The target is tropomodulin from Rotaria magnacalcarata, possibly a single domain of it: MQVASPEMLATSPDMLVALPGMATLTYLHLALNLIADEGAQALATLLETNRILTVIDLAFNQISIHGIKNLASASQKHSTMTTLDLRYNQTDANNREMLNDTANVLML

The starting design is an 80-residue minibinder: SPLSREEIAIKYGFEGPGAAEEVRKFEKAWDAEKEKKGDEIIKRRLAENPNLTEDDLDYAEVSKELRKEFAEFTDEYFSQ

Predicted structure:
């Protein structure tokens, strides 16, 4: 079963949509990796069609405000997600404050 | 590069029935240690620089330090 890996998201995020294991996975454990805005965008795109993910843990990665905005926007319309952990990425307090009310599932 | 769930199962011999449960137990332990070690690093850096708040910390550097301290966690967990 193939699912998204931290290395794929950091180096080859375009391959994410082709992974058959993503159709059964509800929890993505991706904390403490080297995922950047390209990987965040791939996950945001996945969220447009995936209806079963409930938790994505991206804490301690390298995602800037741009990747966080993309993920926040995608999560706003997602029906099953309960937690999107983006703490300890590459943002500042002003940007985090601007996004705090964007989606109820965000941890910044 | 951190190991995926399948890579952990293969490397440490978790194959066949029950492998998913053993990986899940490891993931819970990993998450708990991440929270503990992360909090310790953040508290230490704030103590070293009393003019900073958590919002002022360089989290690229915090994450780099956490990855170094965590490098042996998986091998140590499965060596017991």
């Amino acid at each position: 079963m193939q699912v998204a890996s931290p290395e794929m998201l950091a180096t080859s995020p375009d391959m994410l949509v082709a992974l058959p294991g993503m159709a059964t996975l509800t929890y993505l454990h991706l904390a403490l990796n080297l995922i950047a805005d390209e990987g965040a965008q791939a996950l945001a795109t996945l969220l447009e069609t995936n209806r079963i993910l409930t938790v994505i843990d991206l804490a301690f990665n390298q995602i800037s405000i741009h990747g966080i905005k993309n993920l926040a926007s995608a999560s706003q319309k997602h029906s099953t997600m309960t937690t999107l952990d983006l703490r300890y990425n590459q943002t500042d307090a002003n940007n985090r404050e601007m996004l705090n009310d964007t989606a109820n599932v965000l941890m910044l | 590069s951190p190991l995926s769930r399948e890579e952990i199962a293969i490397k440490y011999g978790f194959e066949g029935p029950g492998a998913a449960e053993e990986v899940r137990k490891f993931e819970k332990a990993w998450d708990a240690e991440k929270e503990k070690k992360g909090d310790e690093i953040i508290k230490r850096r704030l103590a070293e620089n009393p003019n900073l708040t958590e919002d002022d910390l360089d989290y690229a550097e915090v994450s780099k330090e956490l990855r170094k301290e965590f490098a042996e966690f998986t091998d140590e967990y499965f060596s017991q």

The binder's second and third helices initially lie across the target's strand residues H29 and D57 and loop residues L32, F60 and Y88, while a binder loop reaches the target's R96. Nothing is measured in a lab: every structure and outcome here is computed. Each variant mutates the best design so far and is compared with it.

## Variant 1

What happens with W30F + R67K, which keep each side chain's general character? The variant ranks worse. The binder's W30, in helix 2, rests on target A31 and L32, while its R67, in helix 3, touches target L32 and hydrogen-bonds to the N33 backbone. A smaller ring may cover less surface, and lysine has fewer hydrogen-bond donors, but the variant's pose is too uncertain to tell.

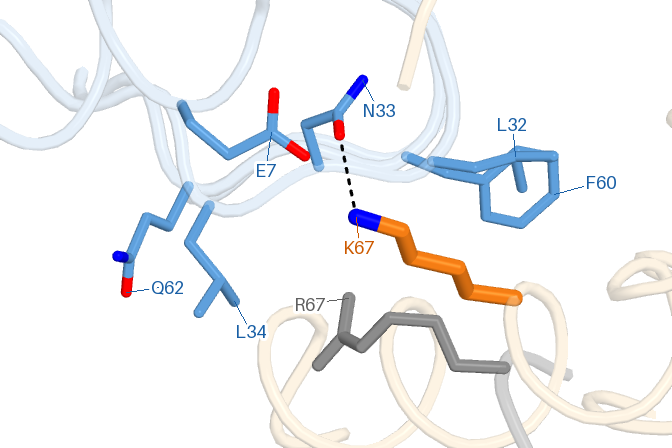
R67K near target L32, N33 and F60, with the old side chain gray, the new one orange and target residues blue. The close-ups each come from a single predicted structure, whose polar contacts are dashed; the text goes by what most predictions agree on, which may be fewer bonds.

## Variant 2

How does the design respond to K11E + G13K in helix 1? It is expected to be a weaker binder, and has no reliable pose. Neither original residue holds a steady contact with the target, so the contacts leave this unexplained.

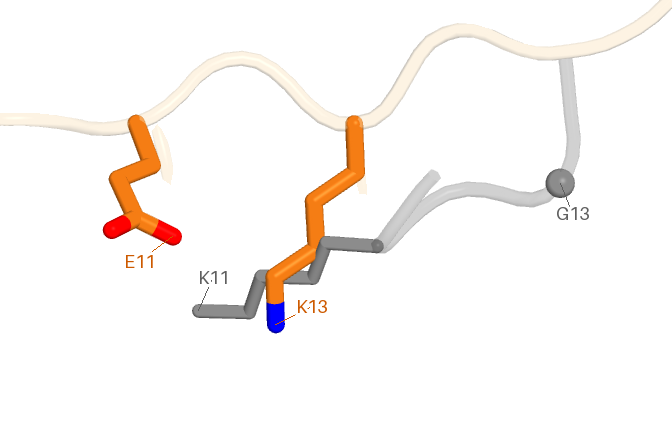
K11E + G13K laid onto the earlier pose, with no target residue near enough to draw.

## Variant 3

What about R5K + E27Q + L66Y, one in each helix? This ranks far worse, with no dependable placement on the target. The binder's R5 only grazes the target, but its E27 hydrogen-bonds to target H29 and its L66 sits against target L32 and F60. Tyrosine may be too bulky for that nonpolar patch, though any of the mutations could be responsible.

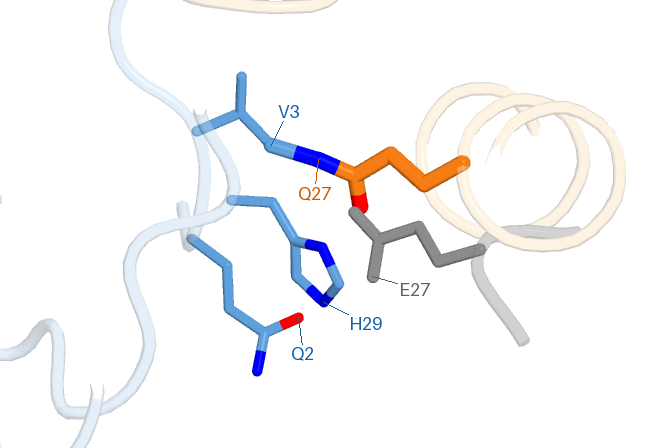
E27Q with target Q2, V3 and H29.

## Variant 4

Where does A9R + Y59H leave the design? It ranks better and becomes the best design so far. The binder's Y59, in helix 3, lies against target Y88. Histidine keeps that contact and also touches and hydrogen-bonds to target R96, plausibly because its compact ring offers an acceptor nitrogen. In helix 1, the new R9 merely brushes target M1.

The pose also moves. Binder E54 gains a hydrogen bond to target Y88 and binder K34 reaches target L32, while binder E27 loses its hold on target H29 and binder E35 leaves the like-charged target D85. Neither mutation can be credited alone.

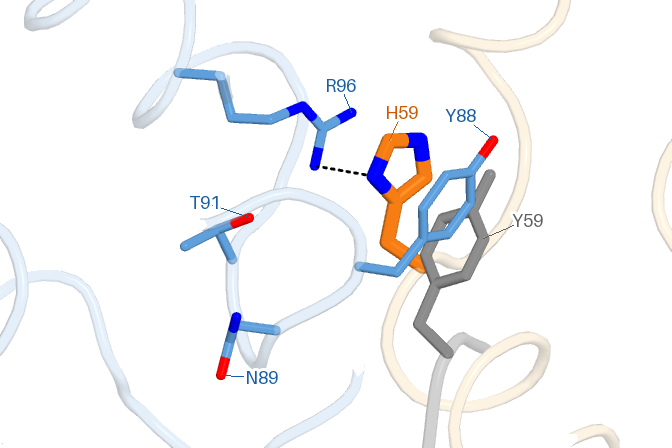
Y59H among target Y88, N89, T91 and R96.

## Variant 5

How does D31H + H59W + S63T fare? It ranks far worse and cannot be placed with confidence. Replacing the binder's D31, in helix 2, removes a negative charge near target D57, which looks helpful. However, tryptophan lacks the acceptor that binder H59 offers target R96. Threonine also adds a methyl group where binder S63, in helix 3, nestles against target F60 and Y88 and hydrogen-bonds to their backbones. Those costs may mask any benefit.

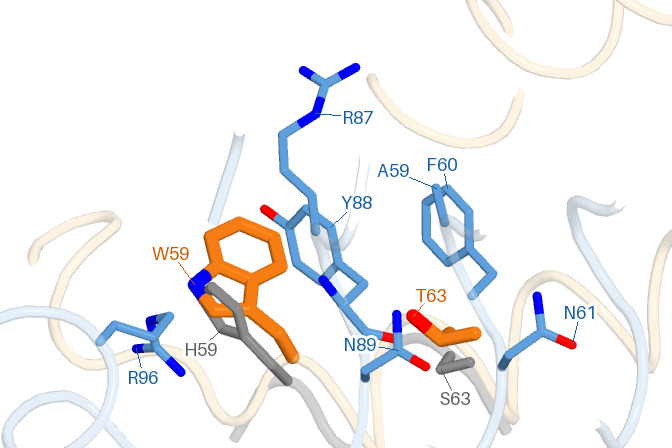
H59W + S63T laid onto the earlier pose, near target F60, Y88 and R96.

## Variant 6

What follows from E6D + R67L? A far weaker binder is predicted, with no trustworthy pose. The binder's E6, in helix 1, touches target M1, and its R67 now hydrogen-bonds to the backbones of target N33 and F60 and lies on L34. Leucine's side chain cannot make those bonds, a likely cost, although the shortening at position 6 may contribute.

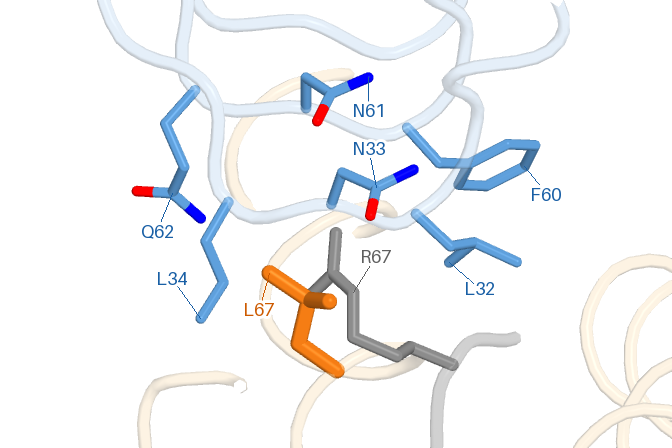
R67L beside target N33, L34 and F60.

## Variant 7

Does Y12A + G13Q in helix 1 change anything? The variant ranks worse, and its pose shifts. Neither position has a steady target contact before or after, so the contacts offer no explanation. Both variants that replace binder G13 have lost ground, but each carries another mutation.

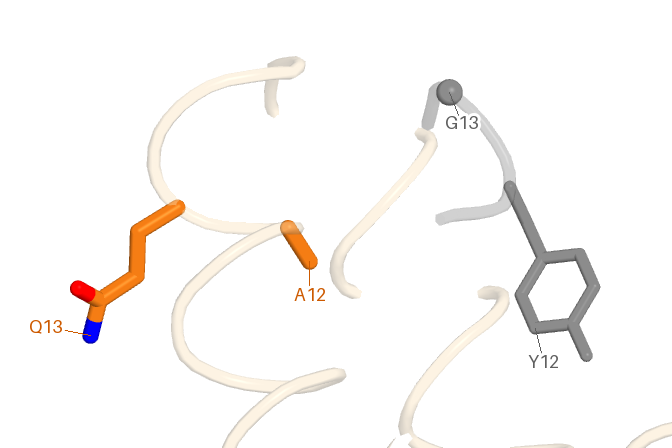
Y12A + G13Q with the old binder laid onto the new pose and no target residue near enough to draw.

## Variant 8

What does P2T + H59F + S63M do? The design ranks far worse, and its placement becomes uncertain. The binder's P2, in the opening loop, had been resting on target L32. Phenylalanine cannot reproduce the hydrogen bond from binder H59 to target R96, and methionine replaces the small hydroxyl side chain of binder S63 with a long nonpolar one. Lost bonds and crowding are both plausible.

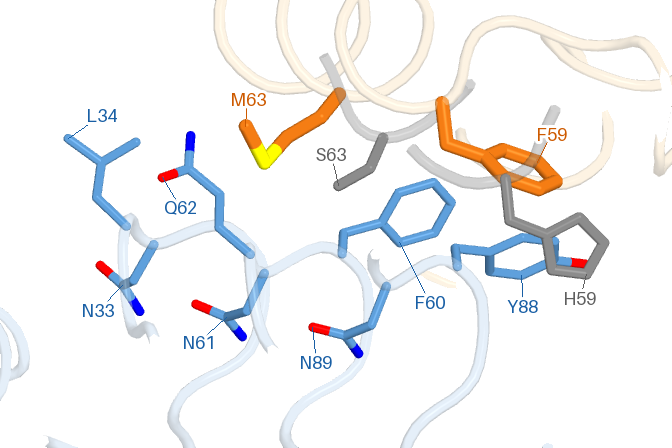
H59F + S63M near target F60, N61 and Y88.

## Variant 9

And E6L + S63E? This is expected to be a far weaker binder, again without a reliable pose. Leucine replaces the binder glutamate touching target M1. At position 63, glutamate is polar like serine, but longer, charged and normally unable to donate a hydrogen bond, so it probably fits poorly against the backbones of target F60 and Y88.

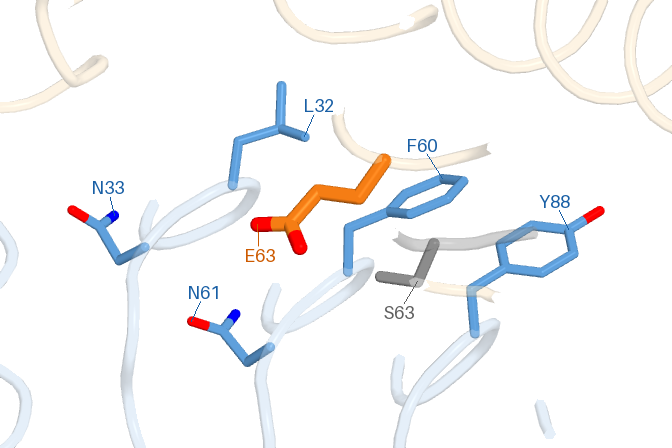
S63E with target F60, N61 and Y88.

## Variant 10

How do the helix 1 neighbours E6Q + E7L perform? They rank worse, in an altered pose. Binder position 6 loses its contact with target M1. The binder's E7 had hydrogen-bonded to target S5, which leucine only skims. Losing these attachments to the target's N-terminal stretch may account for the decline.

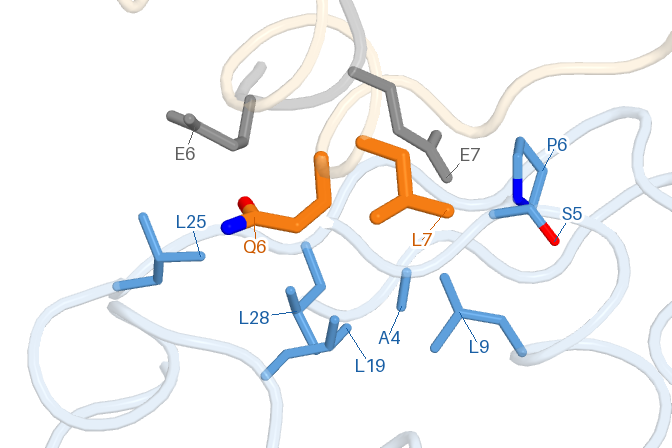
E6Q + E7L near target A4, S5 and P6, with the old binder laid onto the new pose.

## Variant 11

What comes of E15M + D31S + H59W? The result ranks far worse, with no convincing pose. The binder's loop residue E15 has no steady target contact, and serine at 31 removes the like charge near target D57. As in variant 5, that removal comes with a tryptophan unable to accept a hydrogen bond from target R96, so its own effect stays unknown.

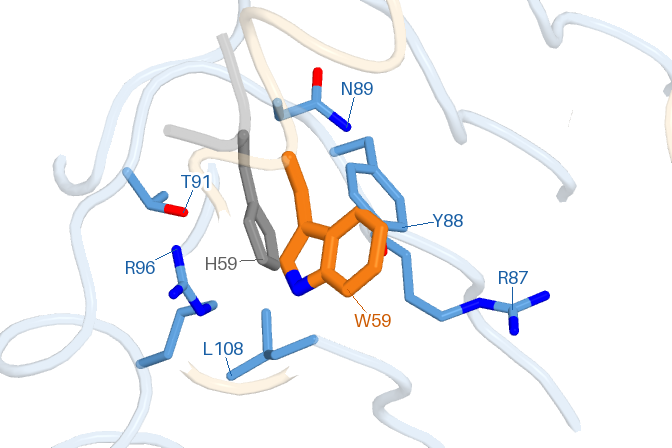
H59W laid onto the earlier pose, near target Y88 and R96.

## Variant 12

Is A29E + F70M a gain or a loss? It ranks far worse, and the binder shifts. Position 29, in helix 2, has no steady target contact either way, while methionine at 70, in helix 3, still meets target L32 as phenylalanine did. A flexible chain might support that contact less well than a rigid ring, but the contacts do not explain so large a drop.

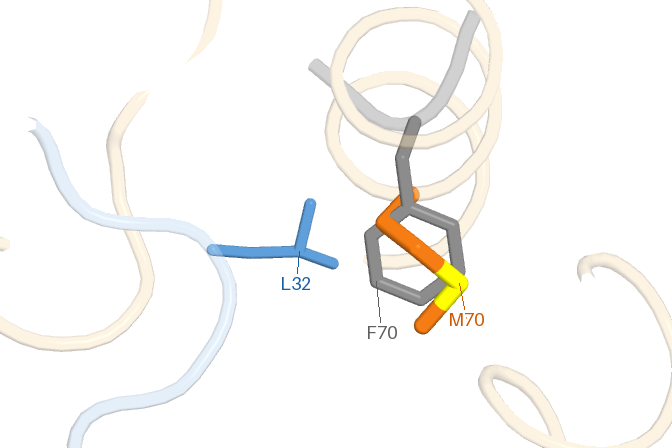
F70M next to target L32.

## Variant 13

What is the effect of R9K + L57Y + R67E? The prediction is a far weaker binder whose position is unresolved. The binder's R9 hardly meets the target, and its loop residue L57 has no steady contact. The likeliest cost is at 67, where glutamate reverses the charge and removes the donors that reach the backbones of target N33 and F60.

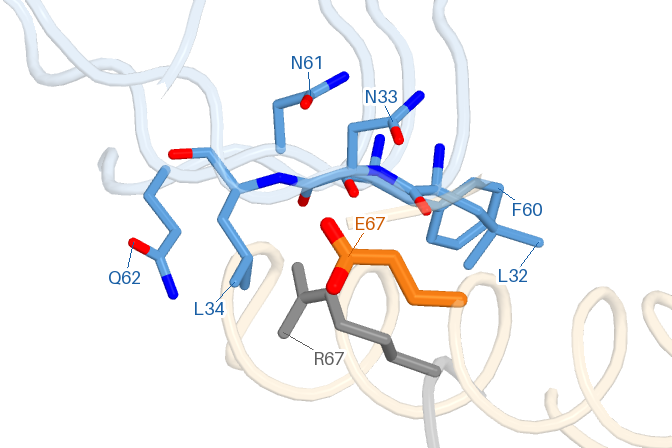
R67E laid onto the earlier pose, near target N33, L34 and F60.

## Variant 14

How does R5S + K34L compare? It ranks worse. Serine at 5 picks up only a glancing contact with target M1. In helix 2, the binder's K34 both leans on target L32 and forms a salt bridge with target D57. Leucine preserves the packing but loses the bridge, suggesting that lysine's charged tip matters here.

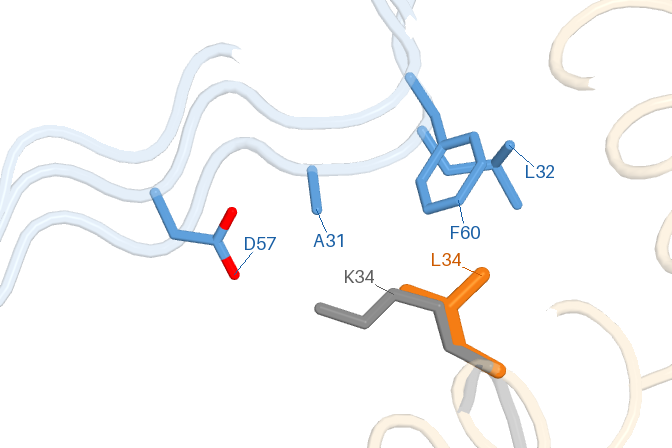
K34L with target L32, D57 and F60.

## Variant 15

What do P2K + H59W + A60K bring? The variant ranks far worse and has no dependable pose. Lysines replace binder P2, which touches target L32, and binder A60, which sits against target Q90 from helix 3. Every variant with H59W has now dropped sharply despite different companions, which casts suspicion on tryptophan without isolating it.

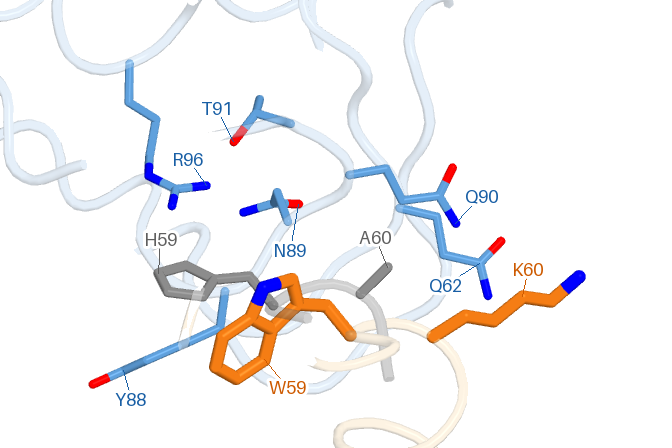
H59W + A60K near target Y88, Q90 and R96.

## Variant 16

What happens with A20S + E27H + R45Y? This is expected to be a stronger binder and is carried forward. Binder positions 20, in a loop, and 45, in helix 2, have no steady target contact before or after. The binder's E27 had only been grazing target H29, whereas histidine packs against it and forms a hydrogen bond.

The pose shifts as well. Binder G13 pairs backbone to backbone with target H29, and binder F14 settles on target L25 and L28, although binder R67 loses its bond to the target's N33 backbone. The added contact around this target strand may explain the gain, but no mutation is tested alone.

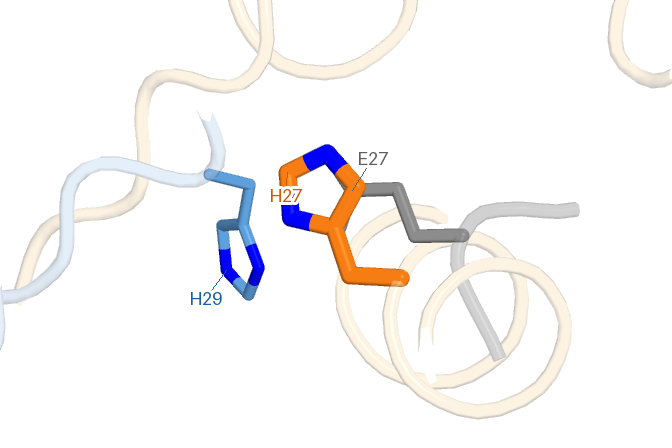
E27H beside target H29.

## Variant 17

How does the design take S4T + Y12A + E15Q? It ranks better and becomes the best design so far. Position 4, in the opening loop, has no steady target contact as either residue. By now binder Y12 lies along target V3 through P6, and alanine gives that up, barely reaching target H29. Glutamine at 15 keeps the backbone pairing with target T26 and Y27 and packs on Y27 and H29, without glutamate's hydrogen bond to H29.

Binder H27 also loses its hydrogen bond to target H29. In exchange, binder R9 forms a salt bridge with target E7, binder I10 meets target S5 and binder F14 meets target P6. Removing tyrosine may make room for these contacts. Since Y12A also appears in variant 7, its effect may depend on the pose and accompanying mutations.

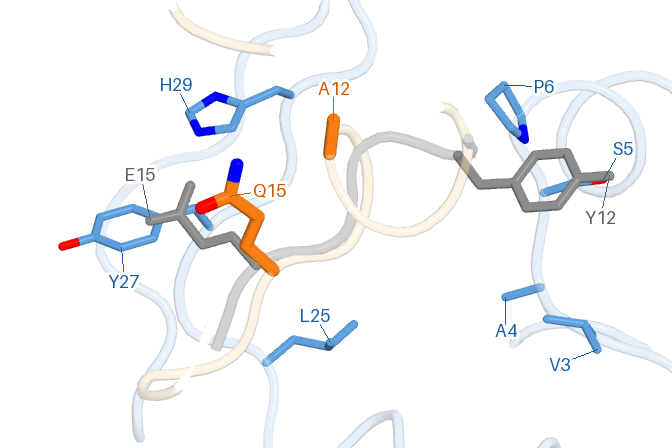
Y12A + E15Q near target V3, P6, Y27 and H29.

## Variant 18

What does K34Y + V62P do? It ranks far worse, and no pose emerges with confidence. The binder's K34 lies on target L32 and F60 and bridges to D57, and tyrosine, like leucine earlier, lacks the charge for that bridge. Proline replaces a valine resting on target Y88 and may also distort helix 3.

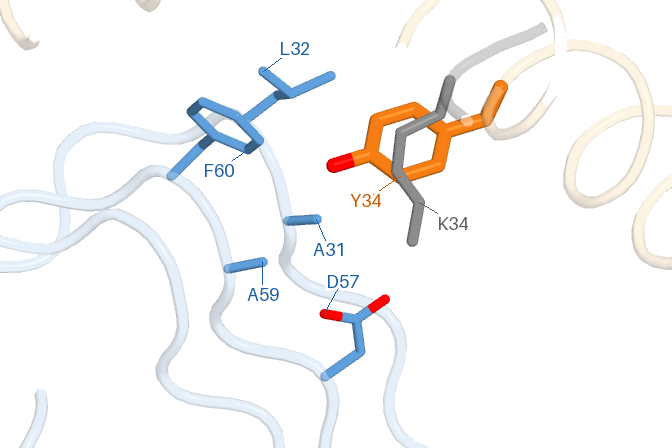
K34Y near target L32, D57 and F60.

## What this target wants

The best design overall is variant 17, which ranks far better than the start and has a confidently predicted interface. It carries S4T + A9R + Y12A + E15Q + A20S + E27H + R45Y + Y59H: SPLTREEIRIKAGFQGPGASEEVRKFHKAWDAEKEKKGDEIIKRYLAENPNLTEDDLDHAEVSKELRKEFAEFTDEYFSQ

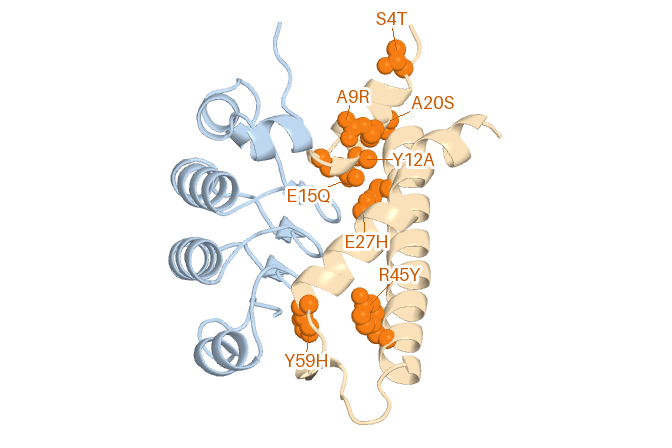
The final complex, with the target pale blue, the binder pale orange and side chains that differ from the start as orange spheres.

The predictions favor nonpolar side chains around the target's L32 and F60, supplied by binder W30, L66 and F70, with binder K34 adding a positive charge for target D57. Binder I42, E54 and V62 meet target Y88, while a compact acceptor at 59, histidine, and the acidic D55 engage target R96. A small serine at 63 and a long arginine at 67 hydrogen-bond to the target's loop backbones.

Along the target's T26 to H29 strand, the favored design pairs backbones through binder G13 and Q15 and sets H27 against target H29. Binder F14 fills a nonpolar patch that includes target P6, L9, L16, M22, L25, L28 and L30, and binder R9 pairs with target E7.

Because mutations always come in groups, the cautions are inferences. The predictions argue against tryptophan or phenylalanine at binder position 59, anything larger than serine at 63, replacing G13 or R67, removing the charge at 34, and proline within helix 3. Whether relieving the like charges of binder D31 and target D57 would help remains open.